The target is a TF-B3 domain-containing protein from Malpighiales.

Target sequence: MEQHLFTKLLSQTDTSHRLTIPVANLGDFDIPSGQHAINIEATDTTEQQWTFTLSIRRNNNPNPRPVFNGQWIRFVREKGLRAGDRIVFSRQQTEGDGVQYRIRAEREIFNIWVNVQ

Starting binder: MKERIRIAREFIERLLREYRENPGEGYDDKLSMMLIALDRIMNALYDEFPDKAEEFQKIDKEIERVLDESALNLEEVADLILEAFDKIEEILSQ

Predicted complex (target, then binder):
Amino acid sequence: MEQHLFTKLLSQTDTSHRLTIPVANLGDFDIPSGQHAINIEATDTTEQQWTFTLSIRRNNNPNPRPVFNGQWIRFVREKGLRAGDRIVFSRQQTEGDGVQYRIRAEREIFNIWVNVQ
Amino acid sequence: MKERIRIAREFIERLLREYRENPGEGYDDKLSMMLIALDRIMNALYDEFPDKAEEFQKIDKEIERVLDESALNLEEVADLILEAFDKIEEILSQ
Repeated sequence: MEQHLFTKLLSQTDTSHRLTIPVANLGDFDIPSGQHAINIEATDTTEQQWTFTLSIRRNNNPNPRPVFNGQWIRFVREKGLRAGDRIVFSRQQTEGDGVQYRIRAEREIFNIWVNVQ
Repeated sequence: MKERIRIAREFIERLLREYRENPGEGYDDKLSMMLIALDRIMNALYDEFPDKAEEFQKIDKEIERVLDESALNLEEVADLILEAFDKIEEILSQ
């Protein structure tokens, strides 16, 4: 079944450079020992695939700052996202013991969050 | 390490040159590649020079502060990275 991982209200710089991700959610991604980045394949609500690069500094900093690079800014541009919009990121068990990540972009209109396709 | 930084610098400068020749072509991809190149250099520095980690962390924190506080364009991101490489090379020369 689908498991919620995080919701992020987008800042201006999230839509300009890269998405910063809450550190509490880093453990939901399986970064192999000795690596600093992995590619995350996510499917949006139109069934389009996106490759985000999740990266982190391994510098013994107690407050690491994981980010999505890769196709994140292209996703922002193609969906027309802006500061104040949000994303909902989730994980879904797929057939054959695979894991599928899903991303949904939302905008608040008259106090209701609506999908941005 | 100095050779890796030289290669990364040339890569950033090439992406800048391509941007200036065709500003609308591949903007989002170039921005992403610049930031990934920075990530790779910084992590290589932490791996190779753990005794200098605090000096590199100061550079890292300033970069992240600027990227969190200002919506930079591609040239401004490139300049931020190239300035960071200058500071890193100064540290490595000590």

Every structure and every verdict on binding here comes from computation, not measurement.

The first candidate was L38F, in the binder's second helix, where Leu38 only grazed the target's Arg57. My read on the prediction: probably a gain in affinity. Phe38 made no more contact than the leucine had, so the interface offered no clear explanation, though a larger side chain may have improved the binder's own packing. This became the reference, the design to beat.

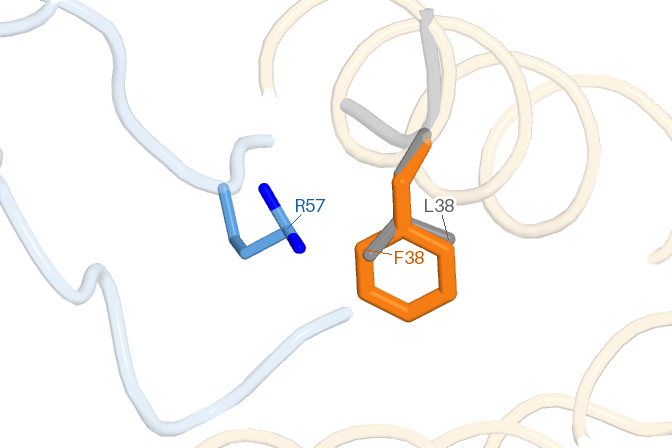
L38F beside the target's Arg57, with the old side chain in gray, the new one in orange and target residues in blue. In every panel, a dashed line is a polar contact in that particular model; the text goes by what most predictions agree on, which may be fewer bonds.

Next came D28P/E64M. The binder's Asp28, early in helix 2, lay against the target's Ile73 and formed a salt bridge with Arg77, while Glu64 in helix 3 paired with the target's Arg65. According to the prediction, the changes made the binder far worse at holding the target. Pro28 still rested on the target, but Met64 merely brushed Arg57, and both salt bridges were gone. Losing two charge pairs at once may have been too costly, though neither change was tested alone.

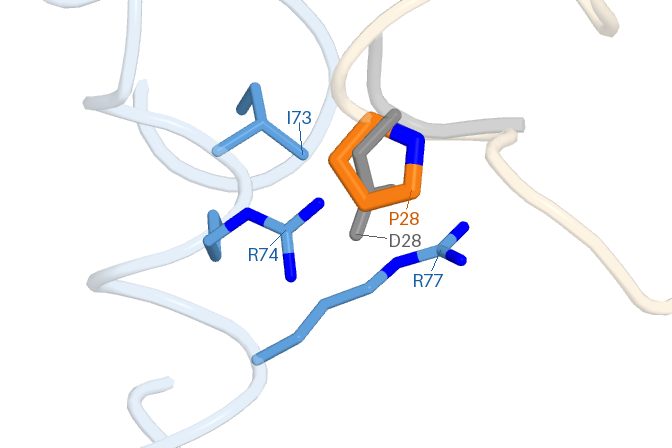
D28P with the target's Ile73, Arg74 and Arg77.

D28S/S32D/Y46H/D60E altered Asp28 again, along with Ser32, which hydrogen-bonded to the backbone of the target's Gly70. Tyr46 and Asp60 both leaned on the target's Arg57, the aspartate through a salt bridge. According to the structural model, the set sharply decreased binding. No reliable bound arrangement emerged, so there were no new contacts to show which change mattered.

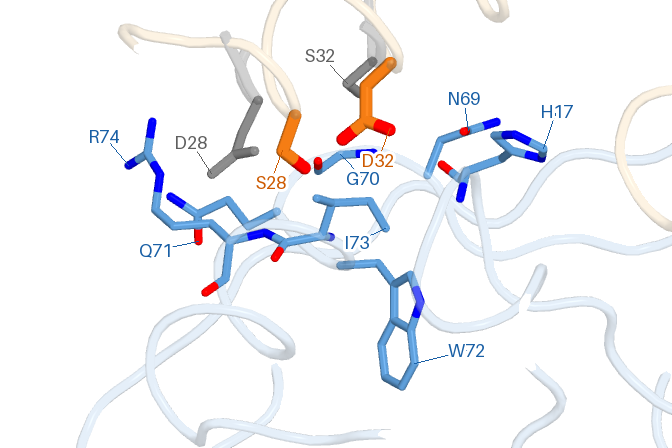
D28S and S32D, overlaid on the reference pose, near the target's Asn69, Gly70, Ile73 and Arg74.

S32D was then tried alone, replacing the serine bonded to the target's Gly70. With it, the binder was predicted to hold the target much less firmly. Asp32 kept that bond, but two hydrogen bonds vanished elsewhere: binder Asp39 to target Ser55, and the backbone of binder Ser70 to target His17. In this setting, the larger, charged side chain may have nudged the binder out of its best fit.

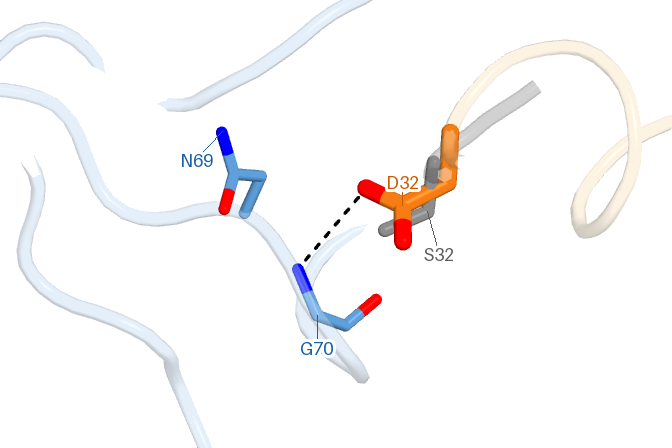
S32D beside the target's Asn69 and Gly70.

D28A/Q57E replaced the aspartate paired with the target's Arg77 and a helix 3 glutamine that just reached the target's Asn61. The computed effect on binding was favorable. Ala28 nestled against Ile73 and Arg74, the neighboring binder residue Tyr27 settled onto Arg77, and Glu57 hydrogen-bonded to Asn61. The salt bridge at position 28 was apparently dispensable, at least alongside these new contacts. Both changes went into the new reference.

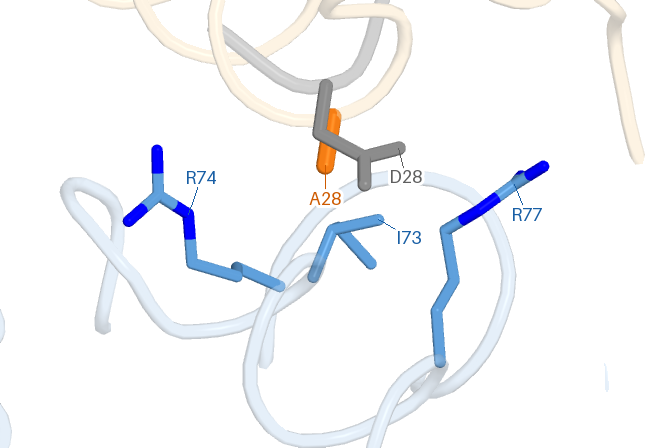
D28A with the target's Ile73, Arg74 and Arg77.

K61Q changed a helix 3 lysine that had no consistent contact with the target. Predicted binding was preserved. Gln61 skimmed the target's Asn61, and the binder's Glu64 picked up a salt bridge to Arg18, but neither brought a clear benefit. The reference kept its lysine.

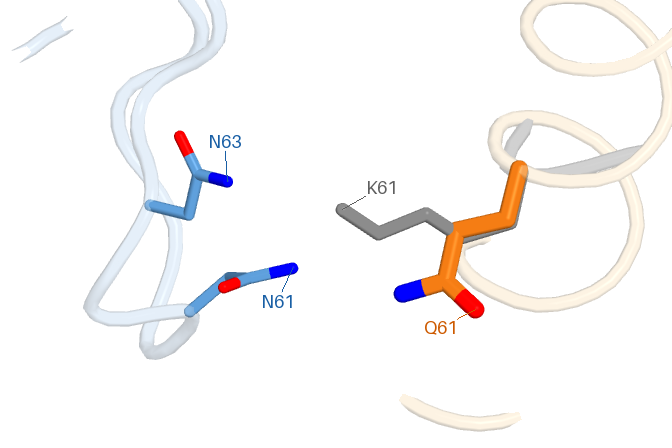
K61Q near the target's Asn61 and Asn63.

S32D/E64D revisited the serine on the target's Gly70 and shortened the glutamate paired with its Arg65. My read on the model: probably a loss in affinity. Locally things looked fine, with Asp32 still bonded to Gly70 and Asp64 bridging both Arg18 and Arg65. Farther away, however, the binder's Asp39, Asn43 and Glu57 each lost a hydrogen bond, which may have outweighed the extra charge pair.

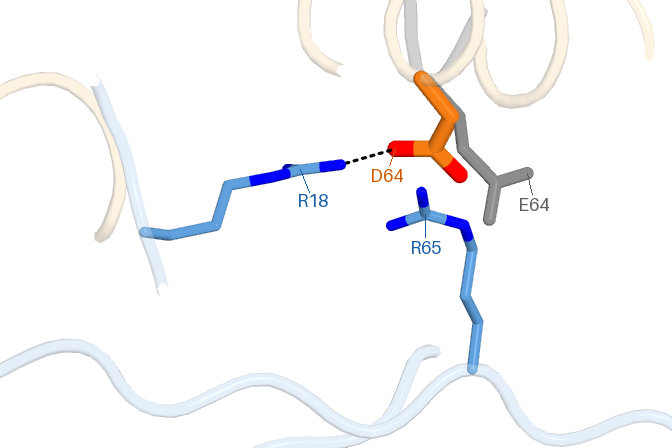
E64D with the target's Arg18 and Arg65.

In S32D/I36S/I63A/A71V, the outgoing residues were Ser32 on the target's Gly70, Ile36 against its Asn69, Ile63 with no regular target contact, and Ala71, in the loop after helix 3, against its Gln12. According to the prediction, the combination made the binder better at holding the target.

Val71 reached both Gln12 and Ser16, and the binder's Leu31 and Leu35 gained contact with His17 and Arg18, respectively. Asp32 kept the Gly70 bond, Ser36 hardly met Asn69, and Ala63 stayed clear of the target. Some hydrogen bonds were lost, so the added packing perhaps made the difference. Shrinking residue 36 may also have made room for Asp32, one helical turn away. No single change could take the credit, and all four entered the reference.

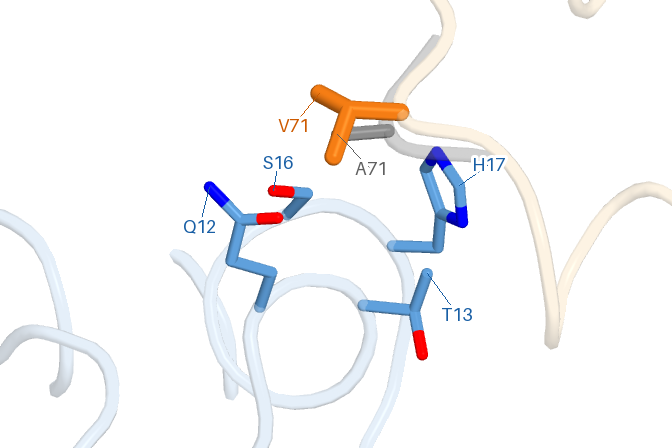
A71V with the target's Gln12, Thr13, Ser16 and His17.

S36D/L80V changed the serine at the edge of the target's Asn69 and a helix 4 leucine away from the interface. According to the structural model, the pair decreased binding. Neither new residue engaged the target, while the binder's Leu67 stopped packing on His17 and Val71 left Ser16. The cause was probably indirect, perhaps charge crowding among the binder's Asp32, Asp36 and Asp39, or looser internal packing around Val80.

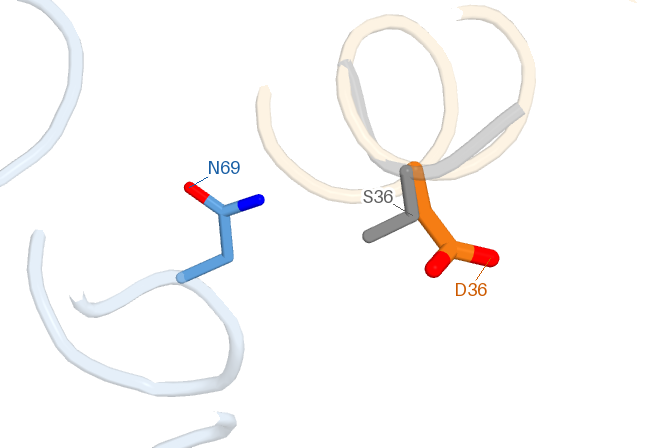
S36D near the target's Asn69.

Y27E/S36N/N43F/E64D involved Tyr27 on the target's Arg77, Ser36 near Asn69, and Glu64 on Arg65. It also replaced Asn43, which sat against the target's His36 and Arg57 and hydrogen-bonded to the backbone of Ile56 and Arg58. With these changes, the modelled binder held the target far less firmly, and it had no dependable docked position. Phenylalanine cannot make asparagine's side-chain hydrogen bonds, so N43F was a plausible suspect among the four.

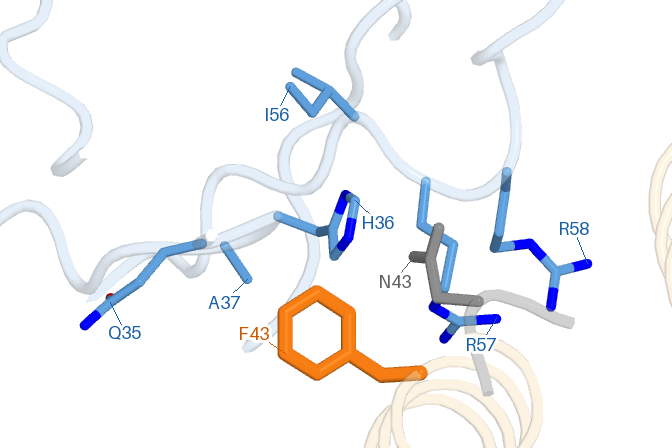
N43F, overlaid on the reference pose, with the target's His36, Ile56, Arg57 and Arg58.

D32H/L35M replaced the aspartate bonded to the target's Gly70 and the leucine lying on His17 and Arg18. The predicted effect on binding was strongly unfavorable. The binder shifted: His32 now bonded to His17, Met35 lay on Thr13 and His17, and the binder's Tyr27 and Ala28 lost their hold on the target helix carrying Ile73, Arg74 and Arg77. A histidine ring may have been too bulky for the spot beside Gly70.

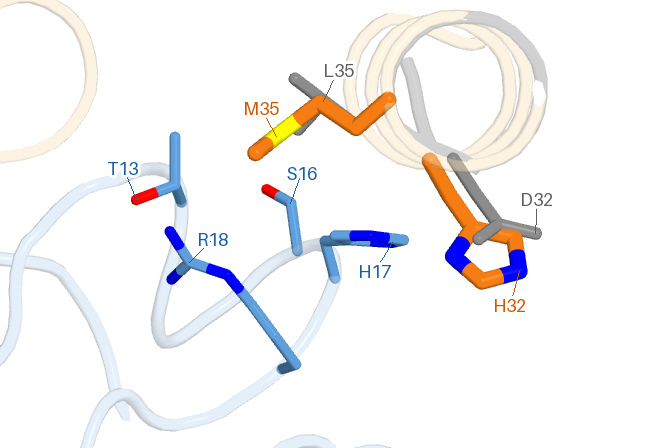
L35M and D32H, with the old binder overlaid on the new pose, near the target's Thr13, Ser16, His17 and Arg18.

D32V changed only the aspartate on the target's Gly70. Computed binding was impaired. Val32 touched Asn69 and Gly70 but made no hydrogen bond, and the binder's Ala28 and Leu35 lost contact with Arg74 and His17, respectively. This suggested that nonpolar packing could not replace a polar link to the target's backbone here.

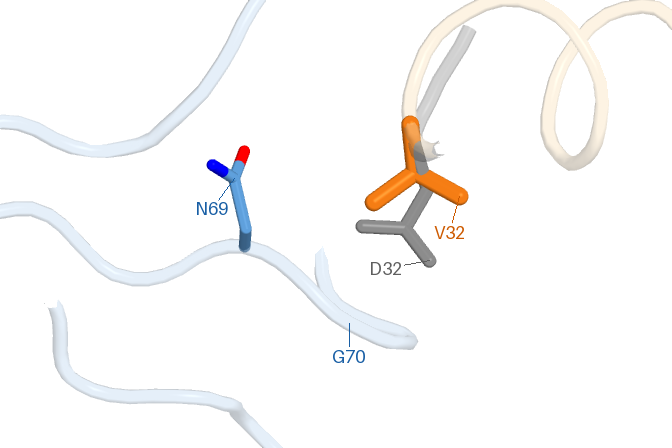
D32V beside the target's Asn69 and Gly70.

D32V/D47E combined that change with a longer acid at Asp47, which hydrogen-bonded to the target's His36 from the far end of helix 2. My read on the prediction: probably a large loss in affinity. The model could not place the binder with any certainty. Since valine alone had done less harm, D47E likely added to the damage, perhaps by spoiling the spacing to His36.

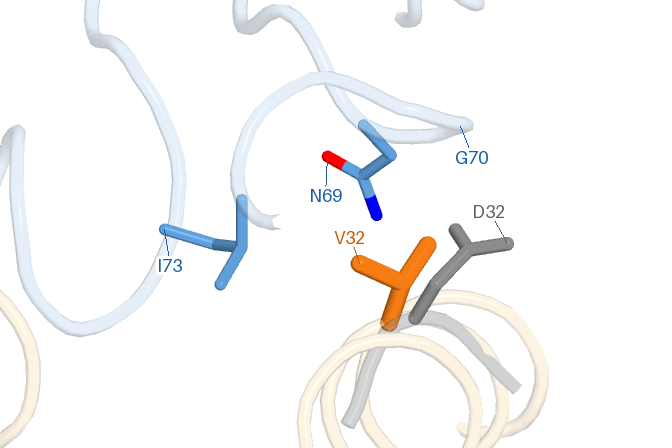
D32V, overlaid on the reference pose, with the target's Asn69, Gly70 and Ile73.

D32S returned the residue facing the target's Gly70 to the starting serine. According to the prediction, the binder was no better or worse at holding the target. Ser32 made the same backbone hydrogen bond, so the negative charge seemed unnecessary, and the earlier four-change gain probably came from the other three. Asp32 stayed in the reference.

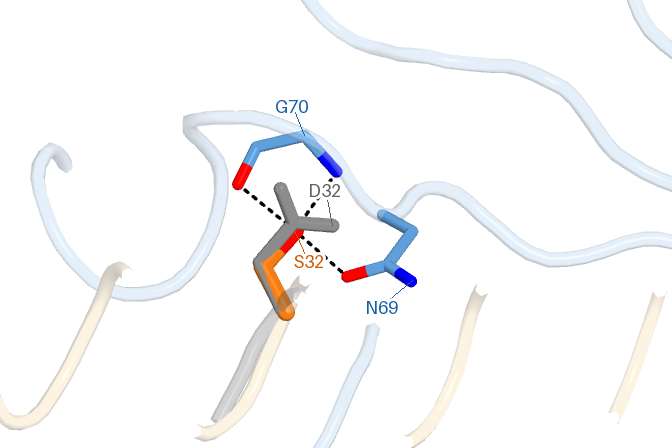
D32S beside the target's Asn69 and Gly70.

S36A/D39E/E57G/E64M altered Ser36 near the target's Asn69, Asp39 and Glu64 in their salt bridges with Arg57 and Arg65, and Glu57, now hydrogen-bonded to Asn59. According to the structural model, the set decreased binding. Glu39 kept its bridge and added hydrogen bonds to Ser55 and the Ile56 backbone. But Ala36 and Gly57 were out of contact, Met64 could only rest against Arg65, and the binder's Leu35 and Met42 lost their packing. Those losses likely outweighed the new bonds, and glycine may also have weakened helix 3.

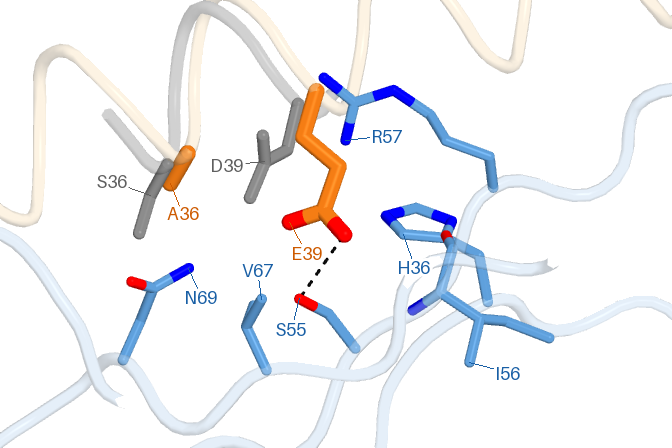
D39E and S36A with the target's Ser55, Ile56, Arg57 and Asn69.

L67E/E69A acted at the end of helix 3. Leu67 lay against the target's His17 and bonded to it through its own backbone, while Glu69 scarcely reached Thr13. With this pair, the binder was expected to hold the target much less firmly, and no trustworthy complex formed in the model. Putting a charge among the leucines around His17 seemed the likelier problem.

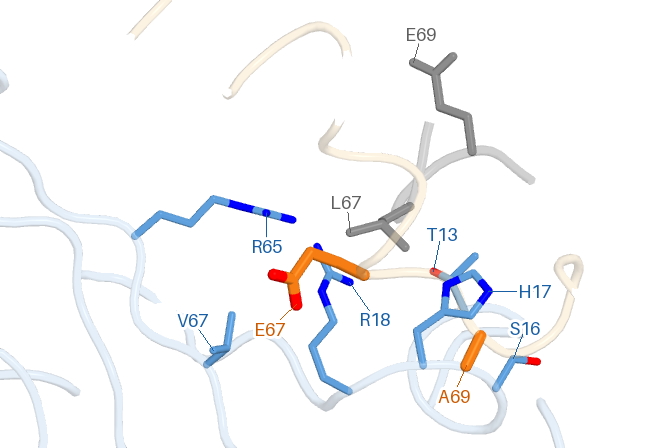
L67E and E69A, overlaid on the reference pose, near the target's Thr13, His17, Arg18 and Arg65.

L35K/F38L/D60L/D68N changed Leu35 on the target's His17 and Arg18, Phe38 at the fringe of Arg57, and two aspartates: Asp60, paired with Arg57, and Asp68, paired with Arg18 and Arg65. The modelled effect on binding was heavily unfavorable, with the binder's placement left uncertain. Removing two acids and adding a lysine plausibly made a poor match for this arginine-rich surface.

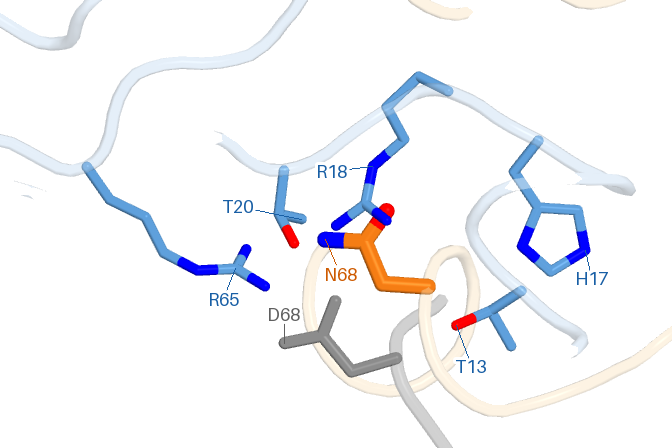
D68N, overlaid on the reference pose, with the target's Thr13, Arg18 and Arg65.

L31F/D39E enlarged both the leucine touching the target's His17 and Ile73 and the aspartate paired with its Arg57. Predicted binding was severely impaired, and no convincing pose was found. Glu39 had fitted in an earlier candidate, so suspicion fell more on the bulk of Phe31, though this comparison could not settle it.

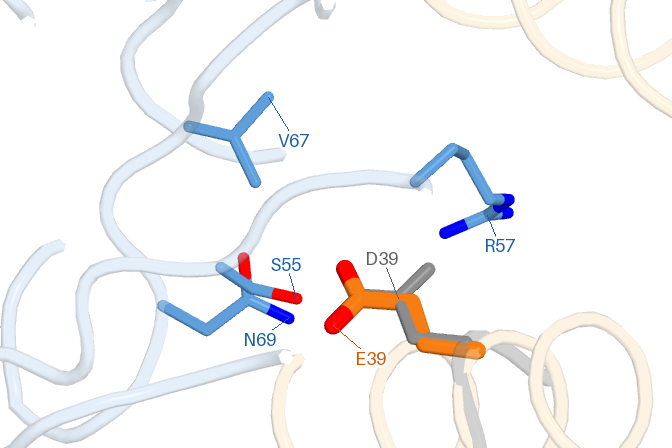
D39E, overlaid on the reference pose, with the target's Ser55, Arg57, Val67 and Asn69.

Y46I/D60R/D68E/E69L replaced Tyr46 on the target's Arg57 and Asn59, the arginine-paired Asp60 and Asp68, and Glu69 near Thr13. My read on the model: probably a steep loss in affinity. The binder took up a different position, with Glu68 against the target's Ile112 and the other three new residues out of contact. Arg60 would have faced the target's Arg57 at the original site, so repulsion may have helped dislodge it.

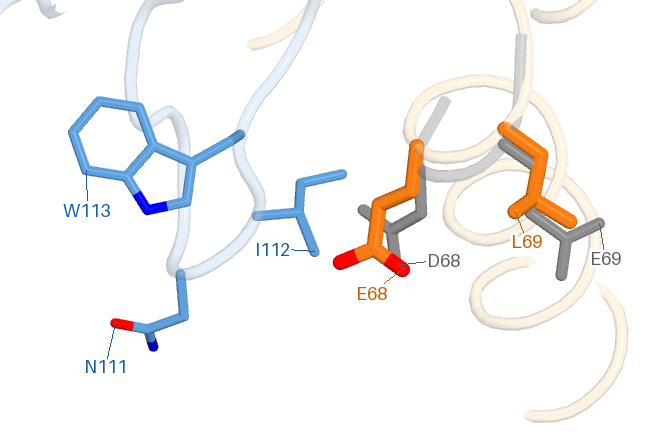
D68E and E69L, with the old binder overlaid on the new pose, near the target's Asn111, Ile112 and Trp113.

The best design overall carried D28A/S32D/I36S/L38F/Q57E/I63A/A71V. It was predicted to bind far better than the starting binder, with a confidently modelled interface.

Final binder: MKERIRIAREFIERLLREYRENPGEGYADKLDMMLSAFDRIMNALYDEFPDKAEEFEKIDKEAERVLDESVLNLEEVADLILEAFDKIEEILSQ

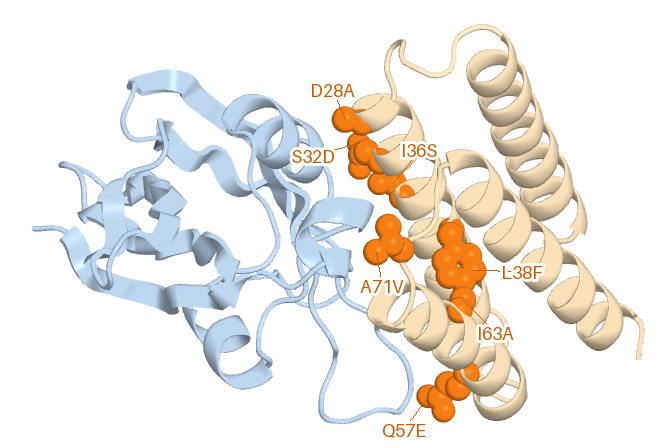
The final complex, with the target in pale blue, the binder in pale orange and the side chains that differ from the start as orange spheres.

The predictions favored a binder that met this target's arginines with acids: Asp39 and Asp60 at the target's Arg57, Glu64 and Asp68 at Arg65, Asp68 also at Arg18, and Asp29 at Arg74. They also favored nonpolar packing around the target's His17, supplied by the binder's Leu31, Leu35, Leu67 and Leu72, with Val71 extending it to Gln12 and Ser16.

At one end of binder helix 2, Tyr27 and a small Ala28 covered the target's Ile73, Arg74 and Arg77. Position 32 did best with a small hydrogen-bonding side chain for the Gly70 backbone, and aspartate suited it only in the right surroundings. Farther along, Asn43 and Asp47 made polar links to the target's Ile56–Arg58 backbone and His36, while Met42 and Tyr46 lay against Arg57. Phenylalanine was preferred over leucine at 38 despite its minimal contact.

The predictions argued against valine or histidine at 32, charge or extra bulk among the leucines around His17, and neutral or positive replacements for the binder's acids at 60, 64 and 68. Most of those warnings rested on changes made in groups, so they say more about each patch than about any one residue.